# Designing a minibinder against a nucleotidyltransferase domain

An aspartate stands out on this target, offering a negative charge and hydrogen-bonding oxygens beside a largely nonpolar stretch of helix. It belongs to a nucleotidyltransferase domain-containing protein from Pseudomonadota, and the sequence used here may be just one domain of that protein.

Target sequence: MTRQIRHTHNQHSTVHPKPDRGSDQNFIDQLTTLLLQFPQIKLALLFGSQASGNVHPDSDIDLGILAQAPLSADFKLQLMQTVGAKFGRPVDIVDLYHVPEPITGQALSGIRLLGDDTVCGNLLYRHLLNVADFFPLQQRILTERRNRWIK

Starting minibinder, 91 residues long: SEEEREEKLKKVMIEEAKIVFGNMKVENWMEIIDNIAVLLVKIAKDKEKVREYNRKIREGYERLKKEGASDEEKEEYLERSLEELVKEGLQ

Modelled complex:
């Protein structure tokens, strides 16, 4: 289970998490401020080593990004270059538009840098739908493969 | 086994929803619980039981709002309600 950083609710238009402990709060604030320059982003989730609370400054930056449409290659590259240049570290951008699994669950368990409750809750719903459908669908796919092989 | 898969699903639904709730205003938790109920109806053996639980949760939450309950009281109610909904919805 990915470690969770606890956050207080923020009622202002700009949302960024306030970690329980904070040698990494300056990094999170700077990253959030940078990402706010991209109005296309509806939700940004920091996950992986940077979200774990044992982050080293040289660790990779793993970002889940949701926009109104799938991220274009150009926009993805622009994000990677902008964030990478600011922090001097490798950046991995995961497009959450199609709710890729299992990585969407990992992202949701990370730190929400920006995005409102409605957008985040909708992504959670779509993720849980995938998880619930995966068990029955996985069994159906295995049965269909067996039937095709035998027949 | 099927029982192991159900327990894993229950745990994922409850734990991941609670993580997301922790970063959210309590007035938005009820909508997510409604969505989880819709999901549970899809897979429940007794769909009407899930709908009844969802209705009762919504009614209780609205009562707490009218009574001026604190955010902490509403949060405790909704967390407990989520656990009950998921556990009963997957039976």
């Amino acid at each position: 289970m990915t470690r969770q950083i606890r956050h207080t609710h923020n009622q202002h238009s700009t949302v960024h998490p306030k970690p329980d402990r904070g040698s990494d709060q300056n990094f999170i604030d700077q990253l959030t401020t940078l990402l706010l320059q991209f109005p296309q982003i509806k939700l940004a989730l920091l996950f992986g080593s940077q979200a774990s609370g044992n982050v080293h400054p040289d660790s990779d930056i793993d970002l889940g990004i949701l926009a109104q449409a799938p991220l274009s290659a150009d926009f993805k590259l622009q994000l990677m270059q902008t964030v990478g240049a600011k922090f001097g570290r490798p950046v991995d951008i995961v497009d959450l538009y199609h709710v890729p699994e299992p990585i969407t669950g990992q992202a949701l368990s990370g730190i929400r840098l920006l995005g409102d409750d409605t957008v985040c809750g909708n992504l959670l719903y779509r993720h849980l739908l995938n998880v619930a459908d995966f068990f029955p669908l996985q069994q159906r796919i295995l049965t269909e493969r067996r039937n095709r092989w035998i027949k | 086994s099927e029982e192991e898969r159900e327990e894993k699903l229950k745990k994922v639904m409850i734990e991941e929803a609670k993580i997301v709730f922790g970063n959210m205003k309590v007035e938005n938790w009820m909508e997510i619980i409604d969505n989880i109920a819709v999901l549970l109806v899809k897979i429940a053996k007794d769909k009407e039981k899930v709908r009844e639980y969802n209705r009762k949760i919504r009614e209780g939450y609205e009562r707490l709002k009218k009574e001026g309950a604190s955010d902490e009281e509403k949060e405790e109610y909704l967390e407990r309600s989520l656990e009950e909904l998921v556990k009963e919805g997957l039976q």

All the structures and binding outcomes that follow come from computation, and none has been measured.

The aspartate is target Asp117. In the starting design it meets binder Met24 and Lys25, in the loop between the first two helices, and Asn28 on the second helix. The binder's first helix runs from target Phe135 past His127 to Ser109 and Arg112, while the second lies along target Gly121, Tyr125, Leu128 and Leu129. Each step changes the current lead, meaning the best design so far, and is judged against it.

## The loop and its flanking helices

What does Lys25→Asn do in the binder's loop, where the lysine's backbone forms a hydrogen bond with target Asp117? The change is predicted to destabilize the complex severely, and it is dropped. The variant has no reliable placement on the target. Asparagine has different backbone preferences from long side chains such as lysine, so it may reshape the loop.

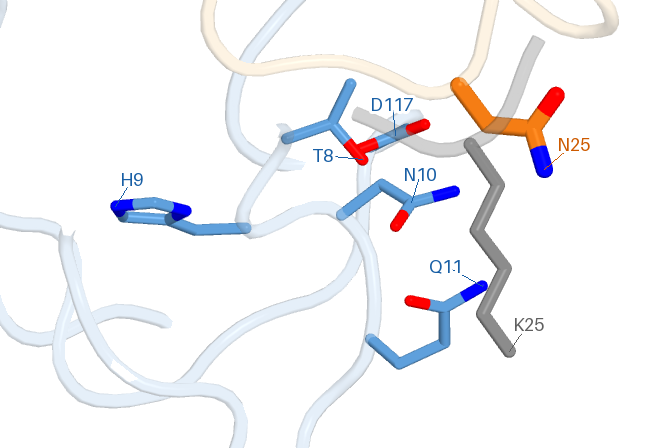
Lys25→Asn near target His9, Asn10, Gln11 and Asp117, with the old side chain in gray, the new one in orange and target residues in blue. Only one of the repeated predictions is pictured each time, with dashes for its possible hydrogen bonds; only those that persist from model to model count as bonds in the text.

How does Lys25→Pro fare at that same backbone link to target Asp117? It underperforms the starting design in silico by a wide margin, with no convincing bound arrangement. Proline lacks a backbone NH and restricts how the chain can bend, and either feature could disturb the link.

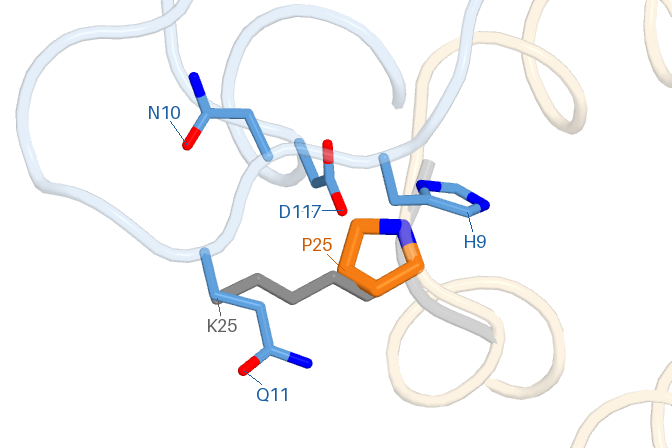
Lys25→Pro, overlaid on the earlier design's pose, with target His9, Asn10, Gln11 and Asp117.

On the binder's second helix, Leu39 rests against target Leu128 and Leu129. What follows from Leu39→Phe? The variant is predicted to bind far more weakly, and its position on the target is uncertain. Both side chains are hydrophobic, which suggests a problem of shape: a broad, rigid ring may not fit where leucine does.

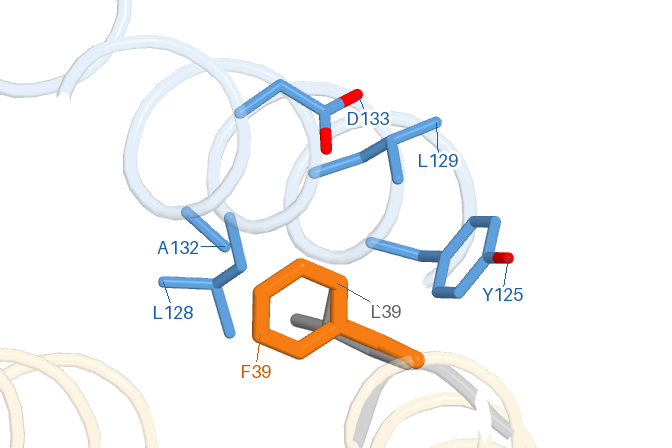
Leu39→Phe, superimposed on the earlier pose, near target Tyr125, Leu128, Leu129 and Ala132.

Binder Asn23 ends the first helix, and its backbone hydrogen-bonds to target Arg112. What is the effect of Asn23→Ala? The predicted effect is strongly negative, and no dependable complex emerges. Alanine keeps the same backbone atoms, so that contact alone does not explain the loss. Perhaps a polar side chain helps organize this end of the helix.

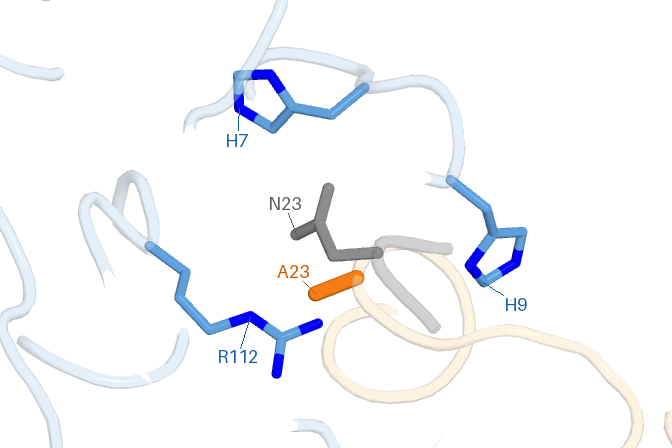
Asn23→Ala, placed on the earlier pose, with target His7, His9 and Arg112.

What about Glu16→Phe, at a first-helix position where the binder's glutamate both touches target His127 and hydrogen-bonds to it? This change is expected to reduce affinity greatly. The binder can no longer be placed with confidence. Phenylalanine cannot replace the carboxylate as a partner for the histidine, so the missing polar interaction is a likely cause.

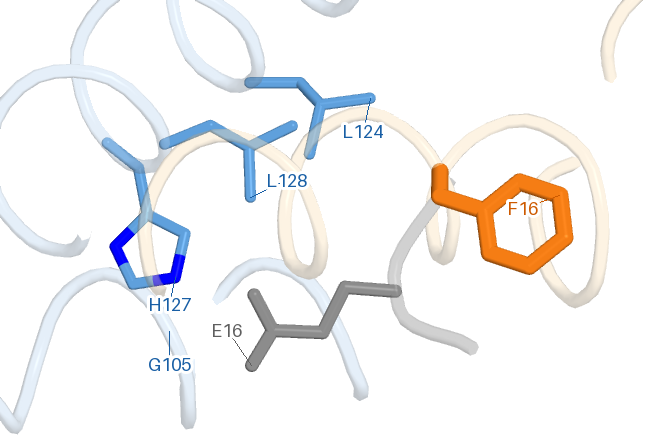
Glu16→Phe, overlaid on the earlier pose, among target Gly105, Leu124, His127 and Leu128.

Binder Asn28 sits against target Asp117 and shares a hydrogen bond with it. How does the complex respond to Asn28→Arg? A large destabilization is predicted, with no trustworthy binding geometry, and the starting design remains the current lead. Arginine can pair with aspartate, but only at a suitable distance and angle. It may simply be too long for a spot that a short amide already reaches.

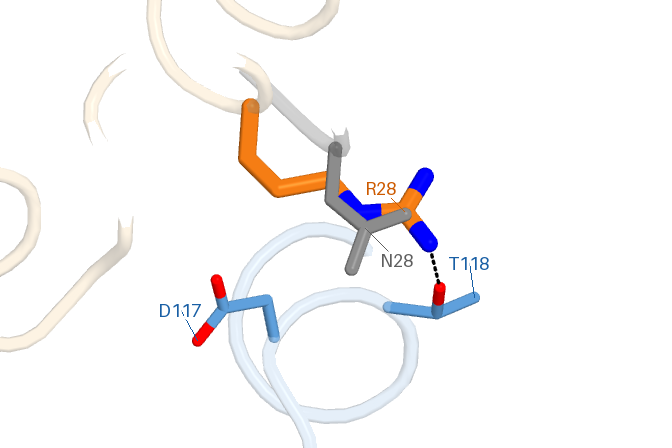
Asn28→Arg beside target Asp117 and Thr118.

## Along the two helices

Near the start of the first helix, binder Glu6 makes no persistent contact with the target. Does Glu6→Leu matter? It outperforms the starting design in silico and becomes the current lead. The leucine makes no lasting target contact either, though the binder shifts its position. The contacts do not explain the gain. An indirect effect through the binder's own packing or charge is possible.

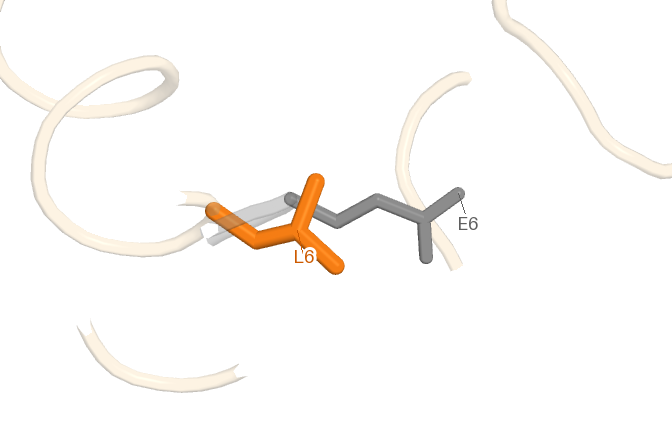
Glu6→Leu, with no target residue near enough to be drawn.

What happens with Asn35→Phe, where the binder's asparagine leans from the second helix onto target Tyr125? Binding is predicted to be much weaker than for the current lead, so asparagine stays. The phenylalanine still touches Tyr125, but the binder sits differently. Aromatic rings often pair well, yet making room for this one may pull the rest of the interface out of register.

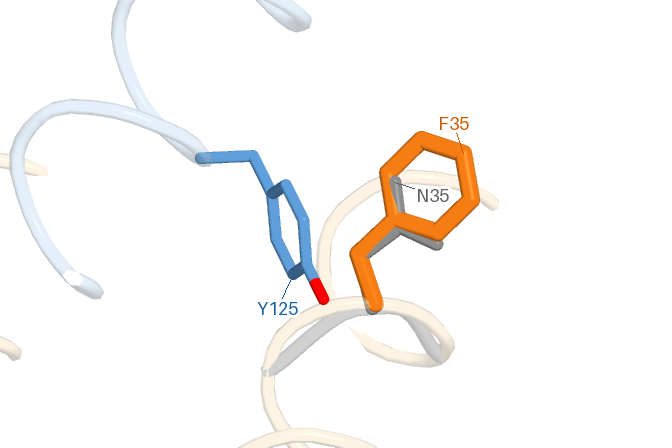
Asn35→Phe beside target Tyr125, with the old binder superimposed on the new pose.

Binder Glu16 is the hydrogen-bonding partner of target His127. How does Glu16→Leu compare? It underperforms heavily in silico and is discarded. In a shifted pose, the leucine touches target Leu108, Ser109, Leu124 and His127, but the hydrogen bond is gone. Together with the phenylalanine result, this suggests that nonpolar contact here cannot make up for the polar interaction.

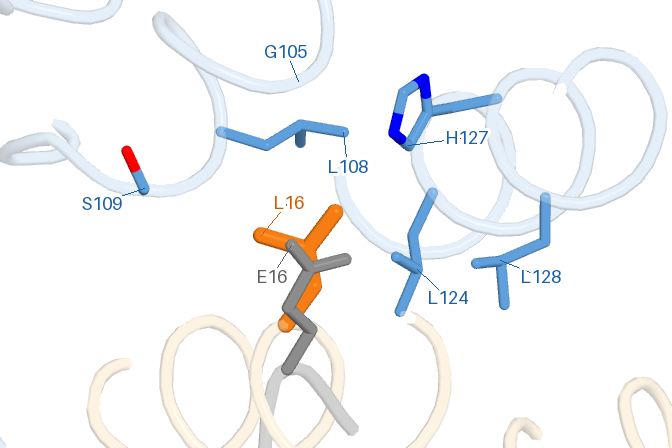
Glu16→Leu among target Leu108, Ser109, Leu124 and His127.

What does Asn23→Gln bring to the end of the first helix, where the binder's asparagine meets target Arg112 through a backbone hydrogen bond? The variant is predicted to bind far more tightly and becomes the current lead, now carrying Glu6→Leu + Asn23→Gln. Gln23 keeps the original bond, and its side chain also hydrogen-bonds to the backbone of target Gly110 and Arg112. The extra methylene probably gives the amide the reach it needs, whereas alanine has no amide to offer.

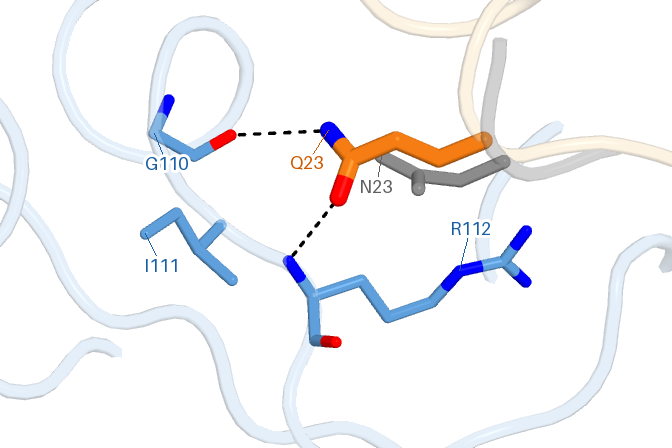
Asn23→Gln alongside target Gly110, Ile111 and Arg112.

## The loop and the far end of the first helix

Binder Lys25 still contacts target Asp117 through its backbone. What is the result of Lys25→Arg? The predicted effect is neutral, and the current lead keeps its lysine. Arginine preserves the backbone bond, although the pose moves. A long, positive side chain plausibly supports the loop much as lysine does.

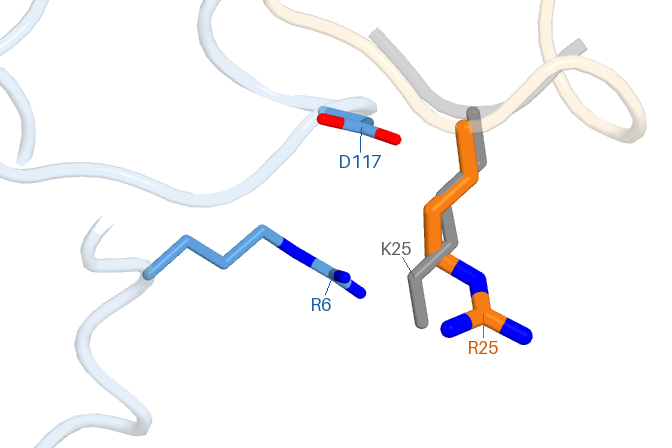
Lys25→Arg with target Arg6 and Asp117.

At the other end of the first helix, binder Arg5 lies against target Phe135. How does Arg5→Tyr perform? Expected affinity is about the same, so the change is not kept. The tyrosine only grazes target Val131 and Ala132. Giving up the arginine's contact with Phe135 at so little cost suggests that this position contributes modestly.

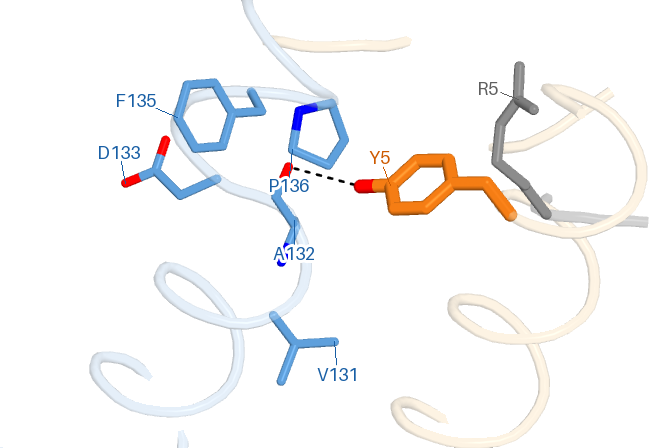
Arg5→Tyr near target Val131, Ala132, Phe135 and Pro136.

What does Met24→Trp do in the loop, where the binder's methionine nestles against target Asp117? It is predicted to destabilize the complex greatly and is set aside. No well-defined bound pose remains. Methionine is slim and flexible, and the rigid indole may be too bulky for the same space.

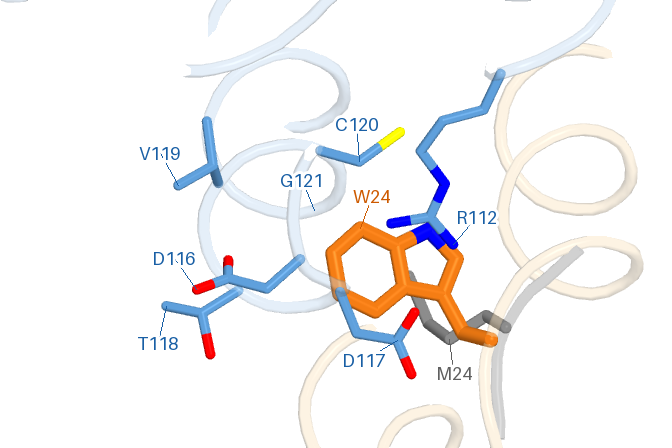
Met24→Trp, overlaid on the earlier pose, near target Arg112, Asp117, Cys120 and Gly121.

Lys25→Leu removes a positive charge from the binder residue whose backbone bonds to target Asp117. What comes of it? The variant performs about as well in silico as the current lead, which stays in place. The backbone bond survives, so the charge appears dispensable. Loop shape could explain why arginine and leucine are tolerated while asparagine and proline are not. However, the latter pair are tested only in the starting design, which may be less forgiving.

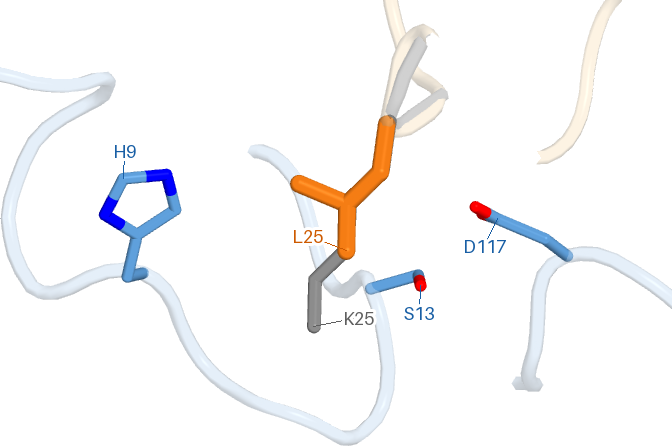
Lys25→Leu with target His9, Ser13 and Asp117, the old binder being overlaid on the new pose.

In the current lead, binder Leu9 touches target Val131 and Phe135. What difference does Leu9→Ile make? Predicted binding is essentially unchanged, and leucine is retained. Isoleucine reaches the same target residues, suggesting that this nonpolar patch accepts either branching pattern.

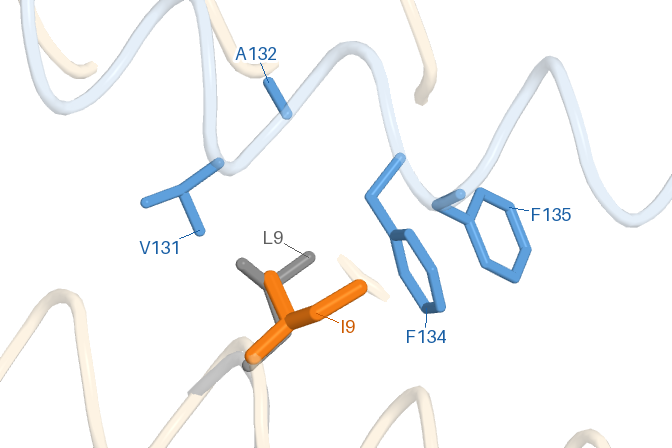
Leu9→Ile near target Val131, Ala132, Phe134 and Phe135.

How does the binder respond to Met24→Gly, which removes the side chain resting on target Asp117? The change is expected to reduce affinity, though less drastically than tryptophan, and it is not kept. Glycine only brushes target Arg112 and Asp117, and the binder repositions. Binder Val20 leaves target Leu108, meets Cys120 and forms a backbone hydrogen bond to Arg112, while binder Gln23 gains contact with target Ile111. A more flexible loop may allow this rearrangement, which seems to compensate only partly for the missing methionine.

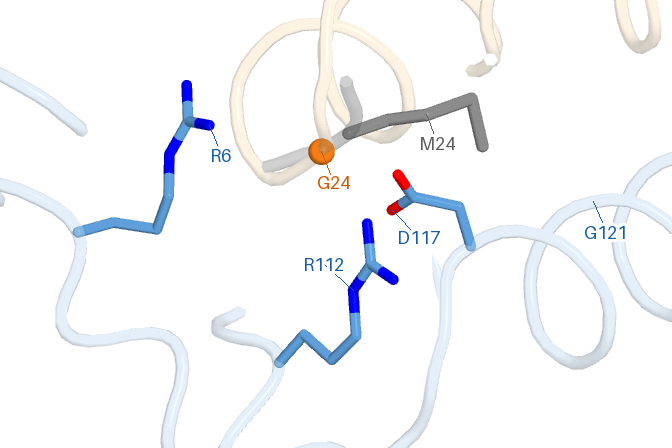
Met24→Gly with target Arg6, Arg112, Asp117 and Gly121.

Met24→Asn puts an amide where the binder's methionine meets target Asp117. How does that fare? The predicted effect is large and negative, and the variant finds no reliable pose. Asparagine could in principle hydrogen-bond to aspartate, but the position seems to depend more on methionine's length and nonpolar surface.

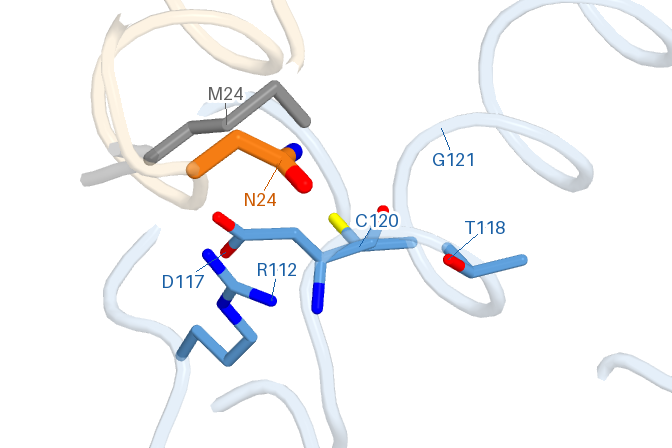
Met24→Asn, superimposed on the earlier pose, near target Arg112, Asp117, Cys120 and Gly121.

And what of Met24→Asp, which replaces that same methionine beside target Asp117 with an acid? This variant is predicted to bind much more weakly, leaving the current lead unchanged. Its placement is too uncertain to give contacts. Repulsion between the aspartates may contribute, but neutral asparagine also fares badly, so a short polar group in place of methionine is the likelier shared cause.

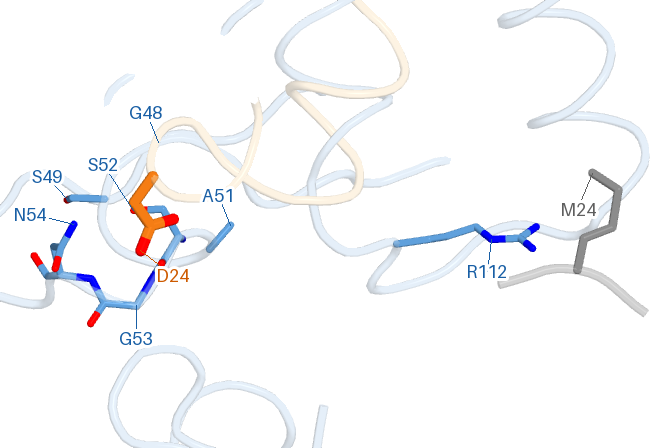
Met24→Asp, overlaid on the earlier pose, with target Ser49, Ser52, Asn54 and Arg112.

## The whole interface

The best design overall carries Glu6→Leu + Asn23→Gln. It far outperforms the starting design in silico, and its interface is predicted with confidence.

Final sequence: SEEERLEKLKKVMIEEAKIVFGQMKVENWMEIIDNIAVLLVKIAKDKEKVREYNRKIREGYERLKKEGASDEEKEEYLERSLEELVKEGLQ

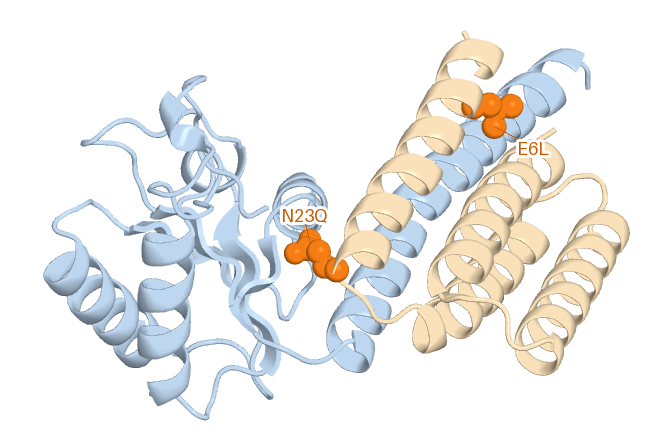
The whole final complex, with the target in pale blue, the binder in pale orange and the side chains from Glu6→Leu + Asn23→Gln as orange spheres.

The predictions favor well-placed polar contacts around a nonpolar center. Binder position 23 does best with glutamine, whose amide reaches the backbone of target Gly110 and Arg112. Position 16 favors glutamate, a hydrogen-bonding partner for target His127. Around target Asp117, the preferred binder residues are a flexible, nonpolar methionine at 24 and a short amide at 28. Position 25 contributes through its backbone and, in the final design, accepts lysine, arginine or leucine.

Elsewhere, the predictions favor keeping binder Leu39 against target Leu128, Leu129 and Ala132, and binder Asn35 against target Tyr125. Binder Ile19, Val20, Ile32, Ile36 and Ile43 supply further nonpolar contact, though no step tests them. Positions 5 and 9 each tolerate the one alternative tried, and leucine is favored over glutamate at 6 despite having no steady partner on the target.

The changes to avoid, by these predictions, are aromatic rings at binder positions 24, 35 and 39, hydrophobic replacements for Glu16, alanine at 23 and arginine at 28. The loop also fares poorly with glycine or short polar side chains at 24 and, at least in the starting design, with asparagine or proline at 25.